# Redesigning a minibinder against a phosphotyrosine phosphatase

The target is low molecular weight phosphotyrosine protein phosphatase from perching birds (Passeriformes).

Target sequence: MAAGEAKSVLFVCLGNICRSPIAEAVFRKLVTDEKVEHKWRTDSAAVSDWNVGRSPDSRALSCLRNHGIETAHKARQVTKEDFQTFDYILCMDENNLRDLNRKSNQVKDCKAKIELLGSYDPQKQLIIEDPYYGNEKDFETVYEQCLRCCKAFLEKPH

Starting binder, 64 residues: QEPDFTPEQLAKLRKMIAAYRKRLAESGDDSEEYREFEFHYFHFYLEYNGFNISVEELRELLSQ

Computed backbone of the complex, before any changes:
Amino acid sequence: MAAGEAKSVLFVCLGNICRSPIAEAVFRKLVTDEKVEHKWRTDSAAVSDWNVGRSPDSRALSCLRNHGIETAHKARQVTKEDFQTFDYILCMDENNLRDLNRKSNQVKDCKAKIELLGSYDPQKQLIIEDPYYGNEKDFETVYEQCLRCCKAFLEKPH
Amino acid sequence: QEPDFTPEQLAKLRKMIAAYRKRLAESGDDSEEYREFEFHYFHFYLEYNGFNISVEELRELLSQ
Repeated sequence: MAAGEAKSVLFVCLGNICRSPIAEAVFRKLVTDEKVEHKWRTDSAAVSDWNVGRSPDSRALSCLRNHGIETAHKARQVTKEDFQTFDYILCMDENNLRDLNRKSNQVKDCKAKIELLGSYDPQKQLIIEDPYYGNEKDFETVYEQCLRCCKAFLEKPH
Repeated sequence: QEPDFTPEQLAKLRKMIAAYRKRLAESGDDSEEYREFEFHYFHFYLEYNGFNISVEELRELLSQ
């Protein structure tokens, strides 16, 4: 009977190698630290297929490792089934949101609530910018934004 | 003969080109395969961010 209480969250960005793997790894650590990991199905995916099968960007991995976090995630593209099976799809910027809303309109019985992850930020930094063409500081900024947003998201009633 | 970009778009585009060139320089990979991947990904990235530019136009722009 407890299985019906599990919730699910999918983190989405353009490429699934920089931002959404950080968000996924951060969220997974938070739920593990709070001993509620059994209540959450957590994953991440991309709007595009450019990086399918790749590990996260080495700069993302370094950033996470500096904060004591590991991941074995491999990039994948968002599927129609994701809209039907995840409770929440949390994305990084307005381009992601636009594309996800367009894709969701082509799916029967879309279950997912599609939102910007940054809408949960207590500091009101709505957009989590793509660090692909950036430096180590940009990845640290993404990490900090993801941490604040994931904490606030987890604190909400679900 | 200028592309149909506003001055604000041009300023953003110049910053993105600078970042793209920095990534190529920092990669340590001189292979044609890597350069072609990064070029076509950059083109896709520009279109994703609302810049209407062809592959041919982008190659010309980067040659300047």

The target site consists mostly of loops, which carry L14, S48, W50, N51, D130, Y132 and Y133. Its helices add R59, N95, N96 and D99. The binder meets this surface with its first and second helices.

Each mutant is made from, and compared with, the best design so far, called the reference. All complexes here are computed models, so the binding outcomes are predictions rather than measurements.

## 1. F44Y and Y48F

Q: What happens when two aromatic residues on the binder's second helix trade identities?

A: The mutant is predicted to bind worse. Binder Y44 loses contact with target S48. Binder F48 stays against target L14 and N95, but lacks tyrosine's side-chain hydrogen bonds to N95, N96 and D99. Either change could be responsible.

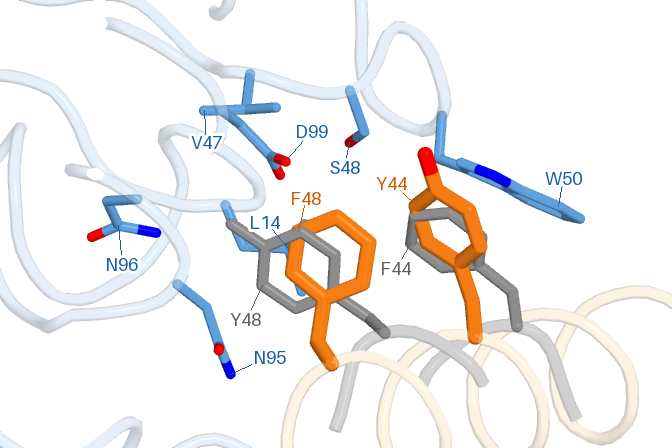
Y48F and F44Y near target L14, S48, W50, N95, N96 and D99, with old side chains gray, new ones orange and target residues blue. Only one of the repeated predictions is pictured each time, with dashes for its possible hydrogen bonds; some don't hold up in repeat predictions, and the text doesn't count them.

## 2. Y41N

Q: How does a small amide fare at this second-helix position?

A: Y41N is predicted to bind worse. The tyrosine rests against target W50 and Y132, whereas asparagine hydrogen-bonds to target Y133. Salt bridges appear elsewhere, but apparently do not make up for the lost aromatic packing.

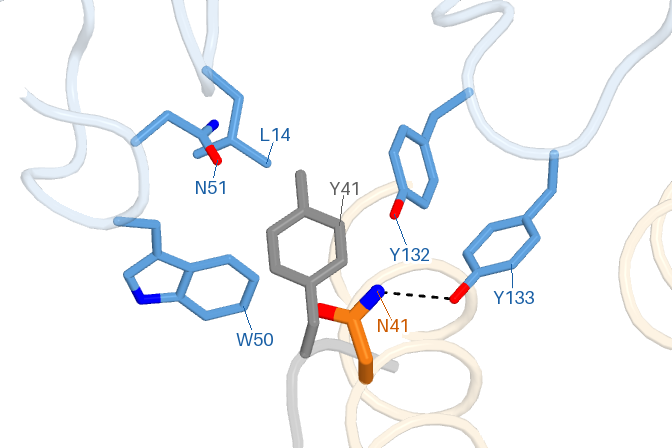
Y41N near target W50, N51, Y132 and Y133.

## 3. R23T and Y41L

Q: What about threonine in the first helix with leucine in the second?

A: Predicted binding is worse, and the binder cannot be placed reliably. The changes remove an arginine that touches target Y132 and Y133, and the ring against target W50 and Y132. Their effects cannot be separated.

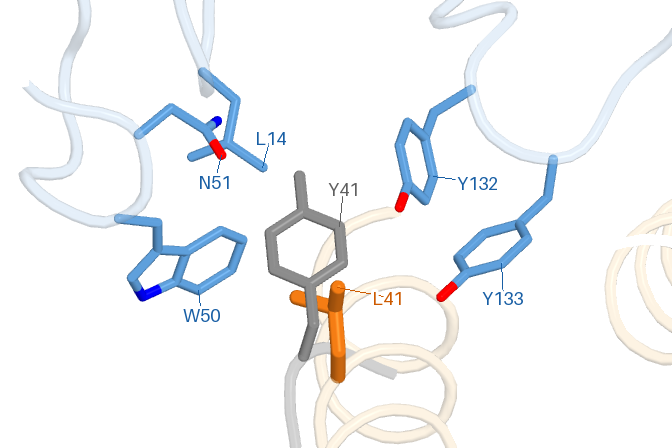
Y41L near target W50, N51, Y132 and Y133.

## 4. Y20F

Q: Does the hydroxyl of this first-helix tyrosine matter?

A: Y20F is predicted to bind about as well as the reference. Either ring leans on target Y133, suggesting that the hydroxyl adds little. The reference keeps Y20.

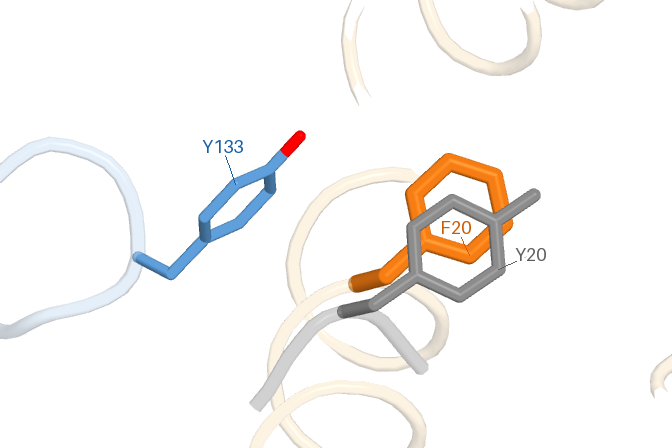
Y20F beside target Y133.

## 5. Y45S and N49S

Q: What do two serines do in the second helix?

A: Predicted binding is essentially unchanged, and neither is kept. Binder S45 retains the tyrosine's contact with target Y133 but not D130, while binder M16 now reaches Y133. Position 49 only grazes target N95 either way.

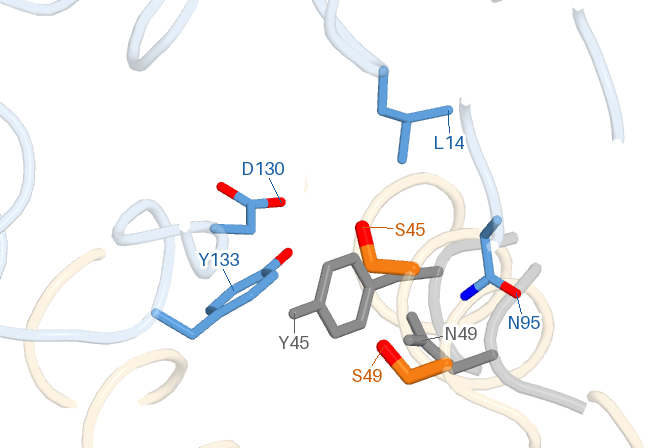
Y45S and N49S near target L14, N95, D130 and Y133.

## 6. E38D and Y41E

Q: What if the second helix has one acid shortened and another added?

A: This mutant is predicted to bind far worse, with no dependable placement. In the reference, E38 hydrogen-bonds to target Y132, which binder Y41 also touches. Disturbing both, and putting a charge beside aromatic rings, plausibly undermines that patch.

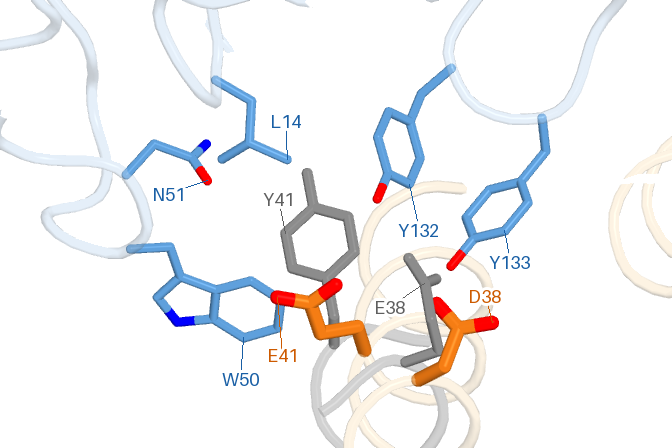
Y41E and E38D near target W50, Y132 and Y133.

## 7. Y48H

Q: How does a smaller, more polar ring compare at position 48?

A: Y48H is predicted to bind worse. Histidine still touches target L14 and hydrogen-bonds to target D99, but the side-chain bonds to N95 and N96 disappear. A polar ring may also be a poorer neighbor for the leucine.

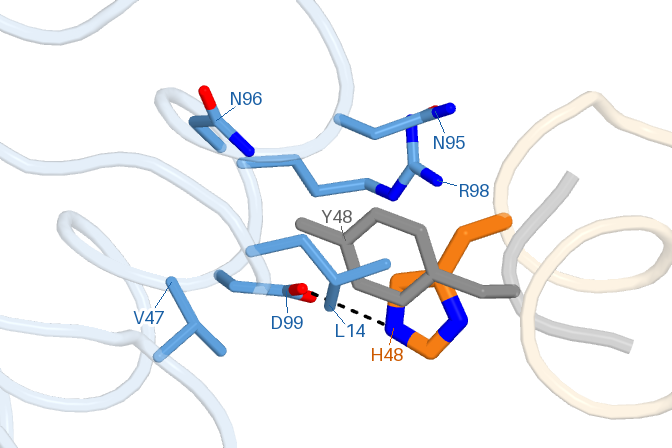
Y48H near target L14, N95, N96 and D99.

## 8. E38D

Q: What does E38D do alone?

A: It is predicted to bind worse. Aspartate keeps the charge but is one carbon shorter, so it may not reach target Y132. The modelled complex is too uncertain to confirm this.

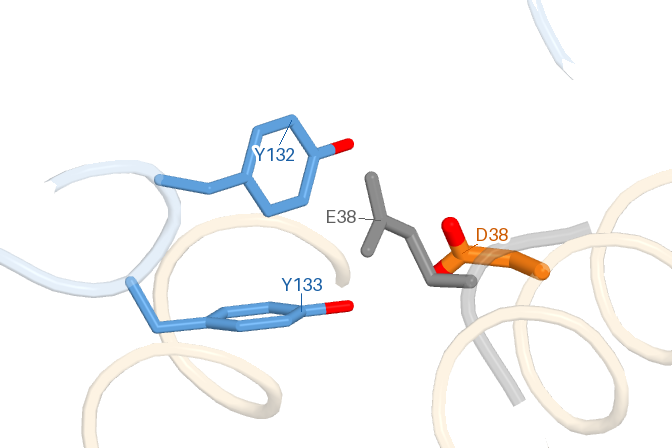
E38D beside target Y132 and Y133.

## 9. Y41Q

Q: How does a longer amide fare at position 41?

A: Y41Q is predicted to bind worse. Glutamine still touches target W50 and Y132 and adds a hydrogen bond to the latter. However, binder E38 loses its bond to Y132, and binder F44 leaves target S48. A broad, rigid ring seems to fit here better than a flexible amide.

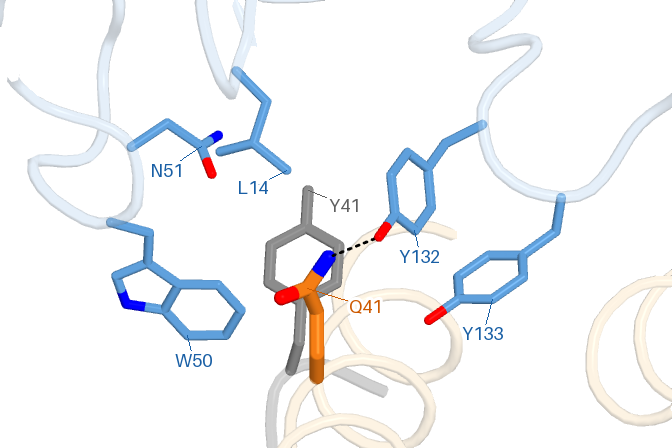
Y41Q near target W50, N51, Y132 and Y133.

## 10. R23F

Q: What happens when a first-helix arginine becomes phenylalanine?

A: R23F is predicted to bind far better and becomes the reference. Arginine touches target Y132 and Y133, but brings its positive charge close to target R59. Phenylalanine keeps both tyrosine contacts without the charge. Relief of repulsion and a good aromatic fit probably outweigh losing the hydrogen bond to Y132 and binder A19's contact with Y133.

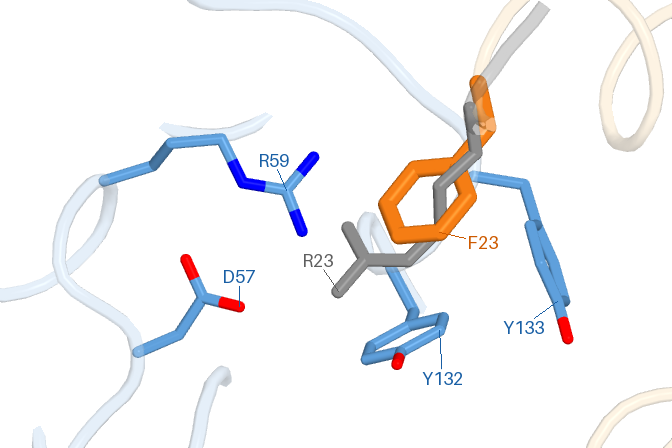
R23F near target D57, R59, Y132 and Y133.

## 11. Y48M

Q: How does a flexible, nonpolar side chain do at position 48?

A: The mutant is predicted to bind worse. Methionine keeps contact with target L14, and its backbone bonds to target N95, but tyrosine's contacts with N96 and D99 vanish. Holding a flexible chain still may add a cost.

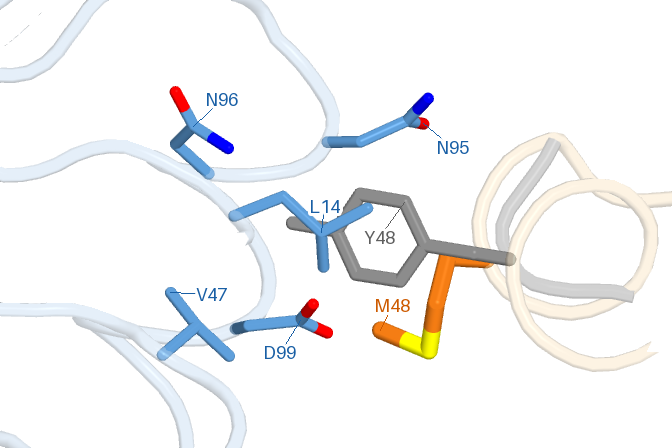
Y48M near target L14, N95, N96 and D99.

## 12. F37Y and Y45K

Q: What follows from adding a hydroxyl at 37 and a positive charge at 45?

A: The pair is predicted to bind better, and both second-helix changes join the reference. Binder Y37 hydrogen-bonds to target W50, where phenylalanine simply rests against it. Binder K45 turns a packing contact with target D130 into a salt bridge, and lies along target Y132 and Y133.

Binder Y41 also gains a hydrogen bond to target N51, and binder F42 a backbone hydrogen bond to target Y133. Better polar pairing is a likely explanation, though neither change can be credited alone.

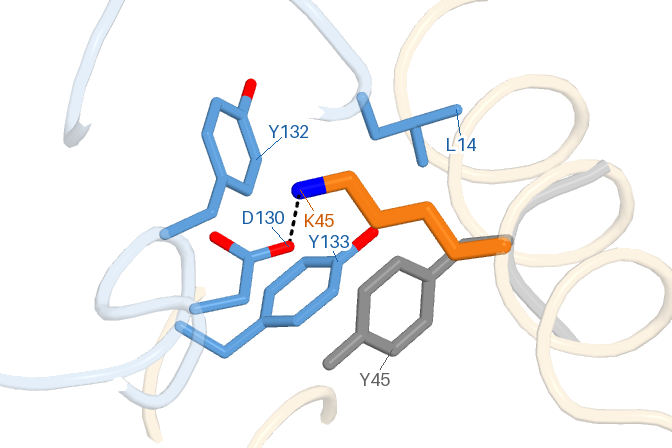
Y45K near target L14, D130, Y132 and Y133.

## 13. F23I and F42V

Q: What if a phenylalanine in each contacting helix becomes a branched aliphatic residue?

A: Predicted binding is far worse. Binder I23 still touches target Y132 and Y133, and V42 still meets Y133, but their surroundings shift. Binder Y20 leaves target Y133, K45 leaves target Y132, and Y37 bonds to target N51 instead of W50. The larger rings may support that arrangement, although their individual roles are unresolved.

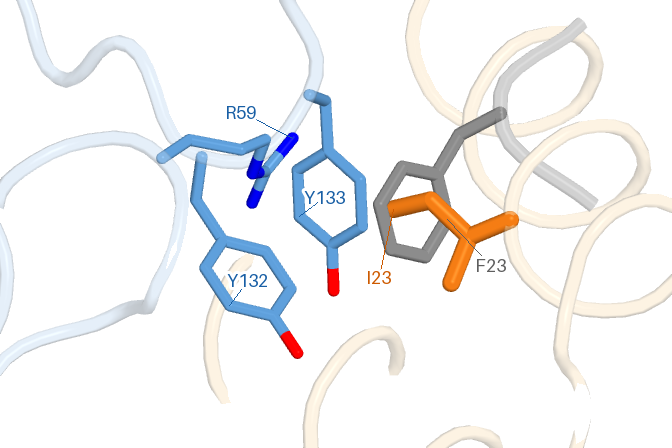
F23I near target R59, Y132 and Y133.

## 14. Y48V

Q: How does compact valine compare at position 48?

A: Y48V is predicted to bind about equally well, so Y48 stays. Valine touches target L14 and N95 without any of tyrosine's hydrogen bonds, suggesting that these are dispensable in this reference. The contacts do not clearly explain why histidine and methionine fare worse, though those changes are made in earlier references.

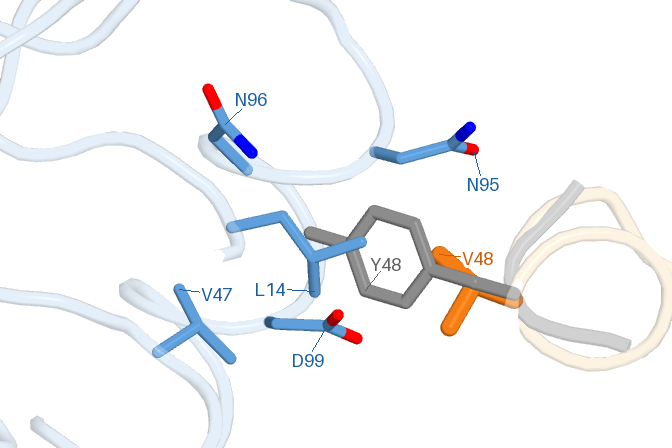
Y48V near target L14, N95, N96 and D99.

## 15. H43R and L61V

Q: What do arginine in the second helix and valine in the third contribute?

A: Predicted binding stays about level, and neither is carried forward. Neither position has a consistent contact with the target, before or after.

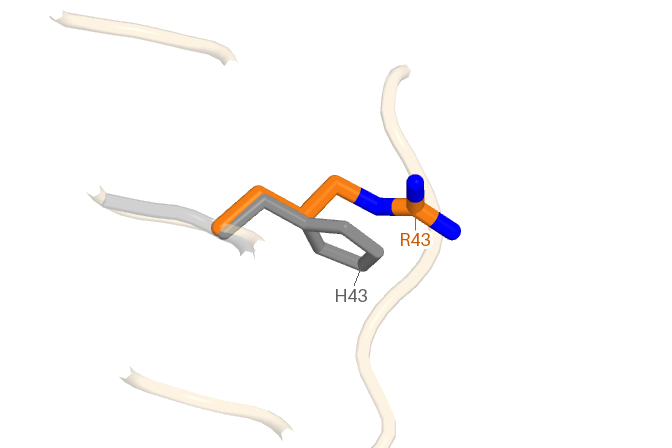
H43R, with no target residue near enough to draw.

## 16. Y41K and Y48F

Q: What happens when two binder tyrosines become lysine and phenylalanine?

A: This mutant is predicted to bind far worse, and its position on the target is uncertain. Losing the ring against target W50 and Y132 is a plausible cause, given the other changes at 41, but Y48F may contribute.

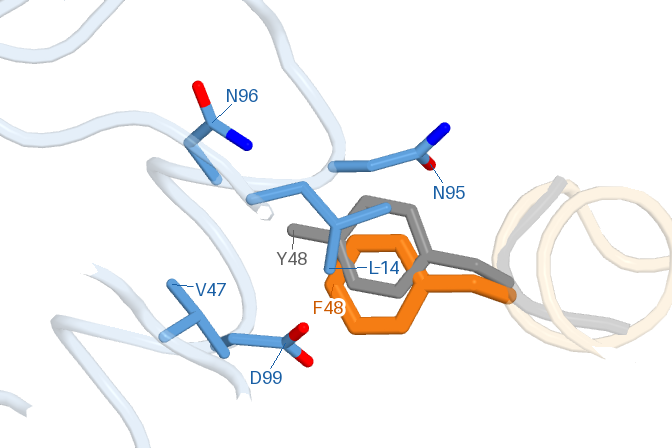
Y48F laid onto the earlier design's pose, near target L14, N95, N96 and D99.

## 17. A19G and Y37F

Q: What about glycine in the first helix, with phenylalanine restored at 37?

A: The pair is predicted to bind worse. Binder F37 trades the hydrogen bond to target W50 for packing, while position 19 only brushes target Y133 either way. The cost could come from that lost bond or from glycine loosening the helix.

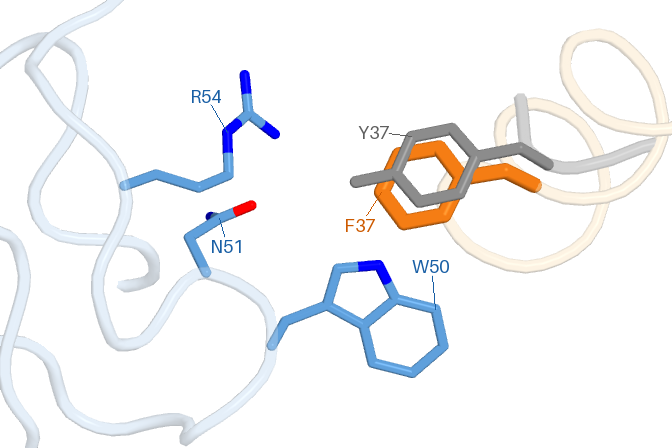
Y37F near target W50, N51 and R54.

## What this target wants from a binder

The best design carries R23F, F37Y and Y45K. It is predicted to bind far better than the start, with a confidently modelled interface.

Final sequence: QEPDFTPEQLAKLRKMIAAYRKFLAESGDDSEEYREYEFHYFHFKLEYNGFNISVEELRELLSQ

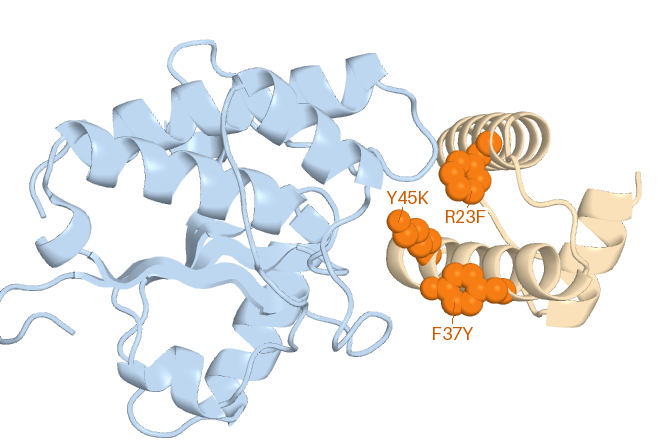
The final complex, with the target pale blue, the binder pale orange, and R23F, F37Y and Y45K as orange spheres.

The predictions favor aromatic rings around target W50, Y132 and Y133. The clearest cases are binder F23, which avoids a positive charge near target R59, and binder Y41. Either tyrosine or phenylalanine serves at binder position 20. Binder F42 and F44 add packing, though neither is tested alone.

They also favor well-placed polar groups: binder E38 reaching target Y132 and, as a pair, binder Y37 and K45 facing target W50 and D130. At binder position 48, beside target L14 and N95, tyrosine and valine do comparably well.

In the binder, the predictions argue against amides or charges at 41, a shorter acid at 38, histidine or methionine at 48, and replacing the rings at 23 and 42 together with smaller branched side chains.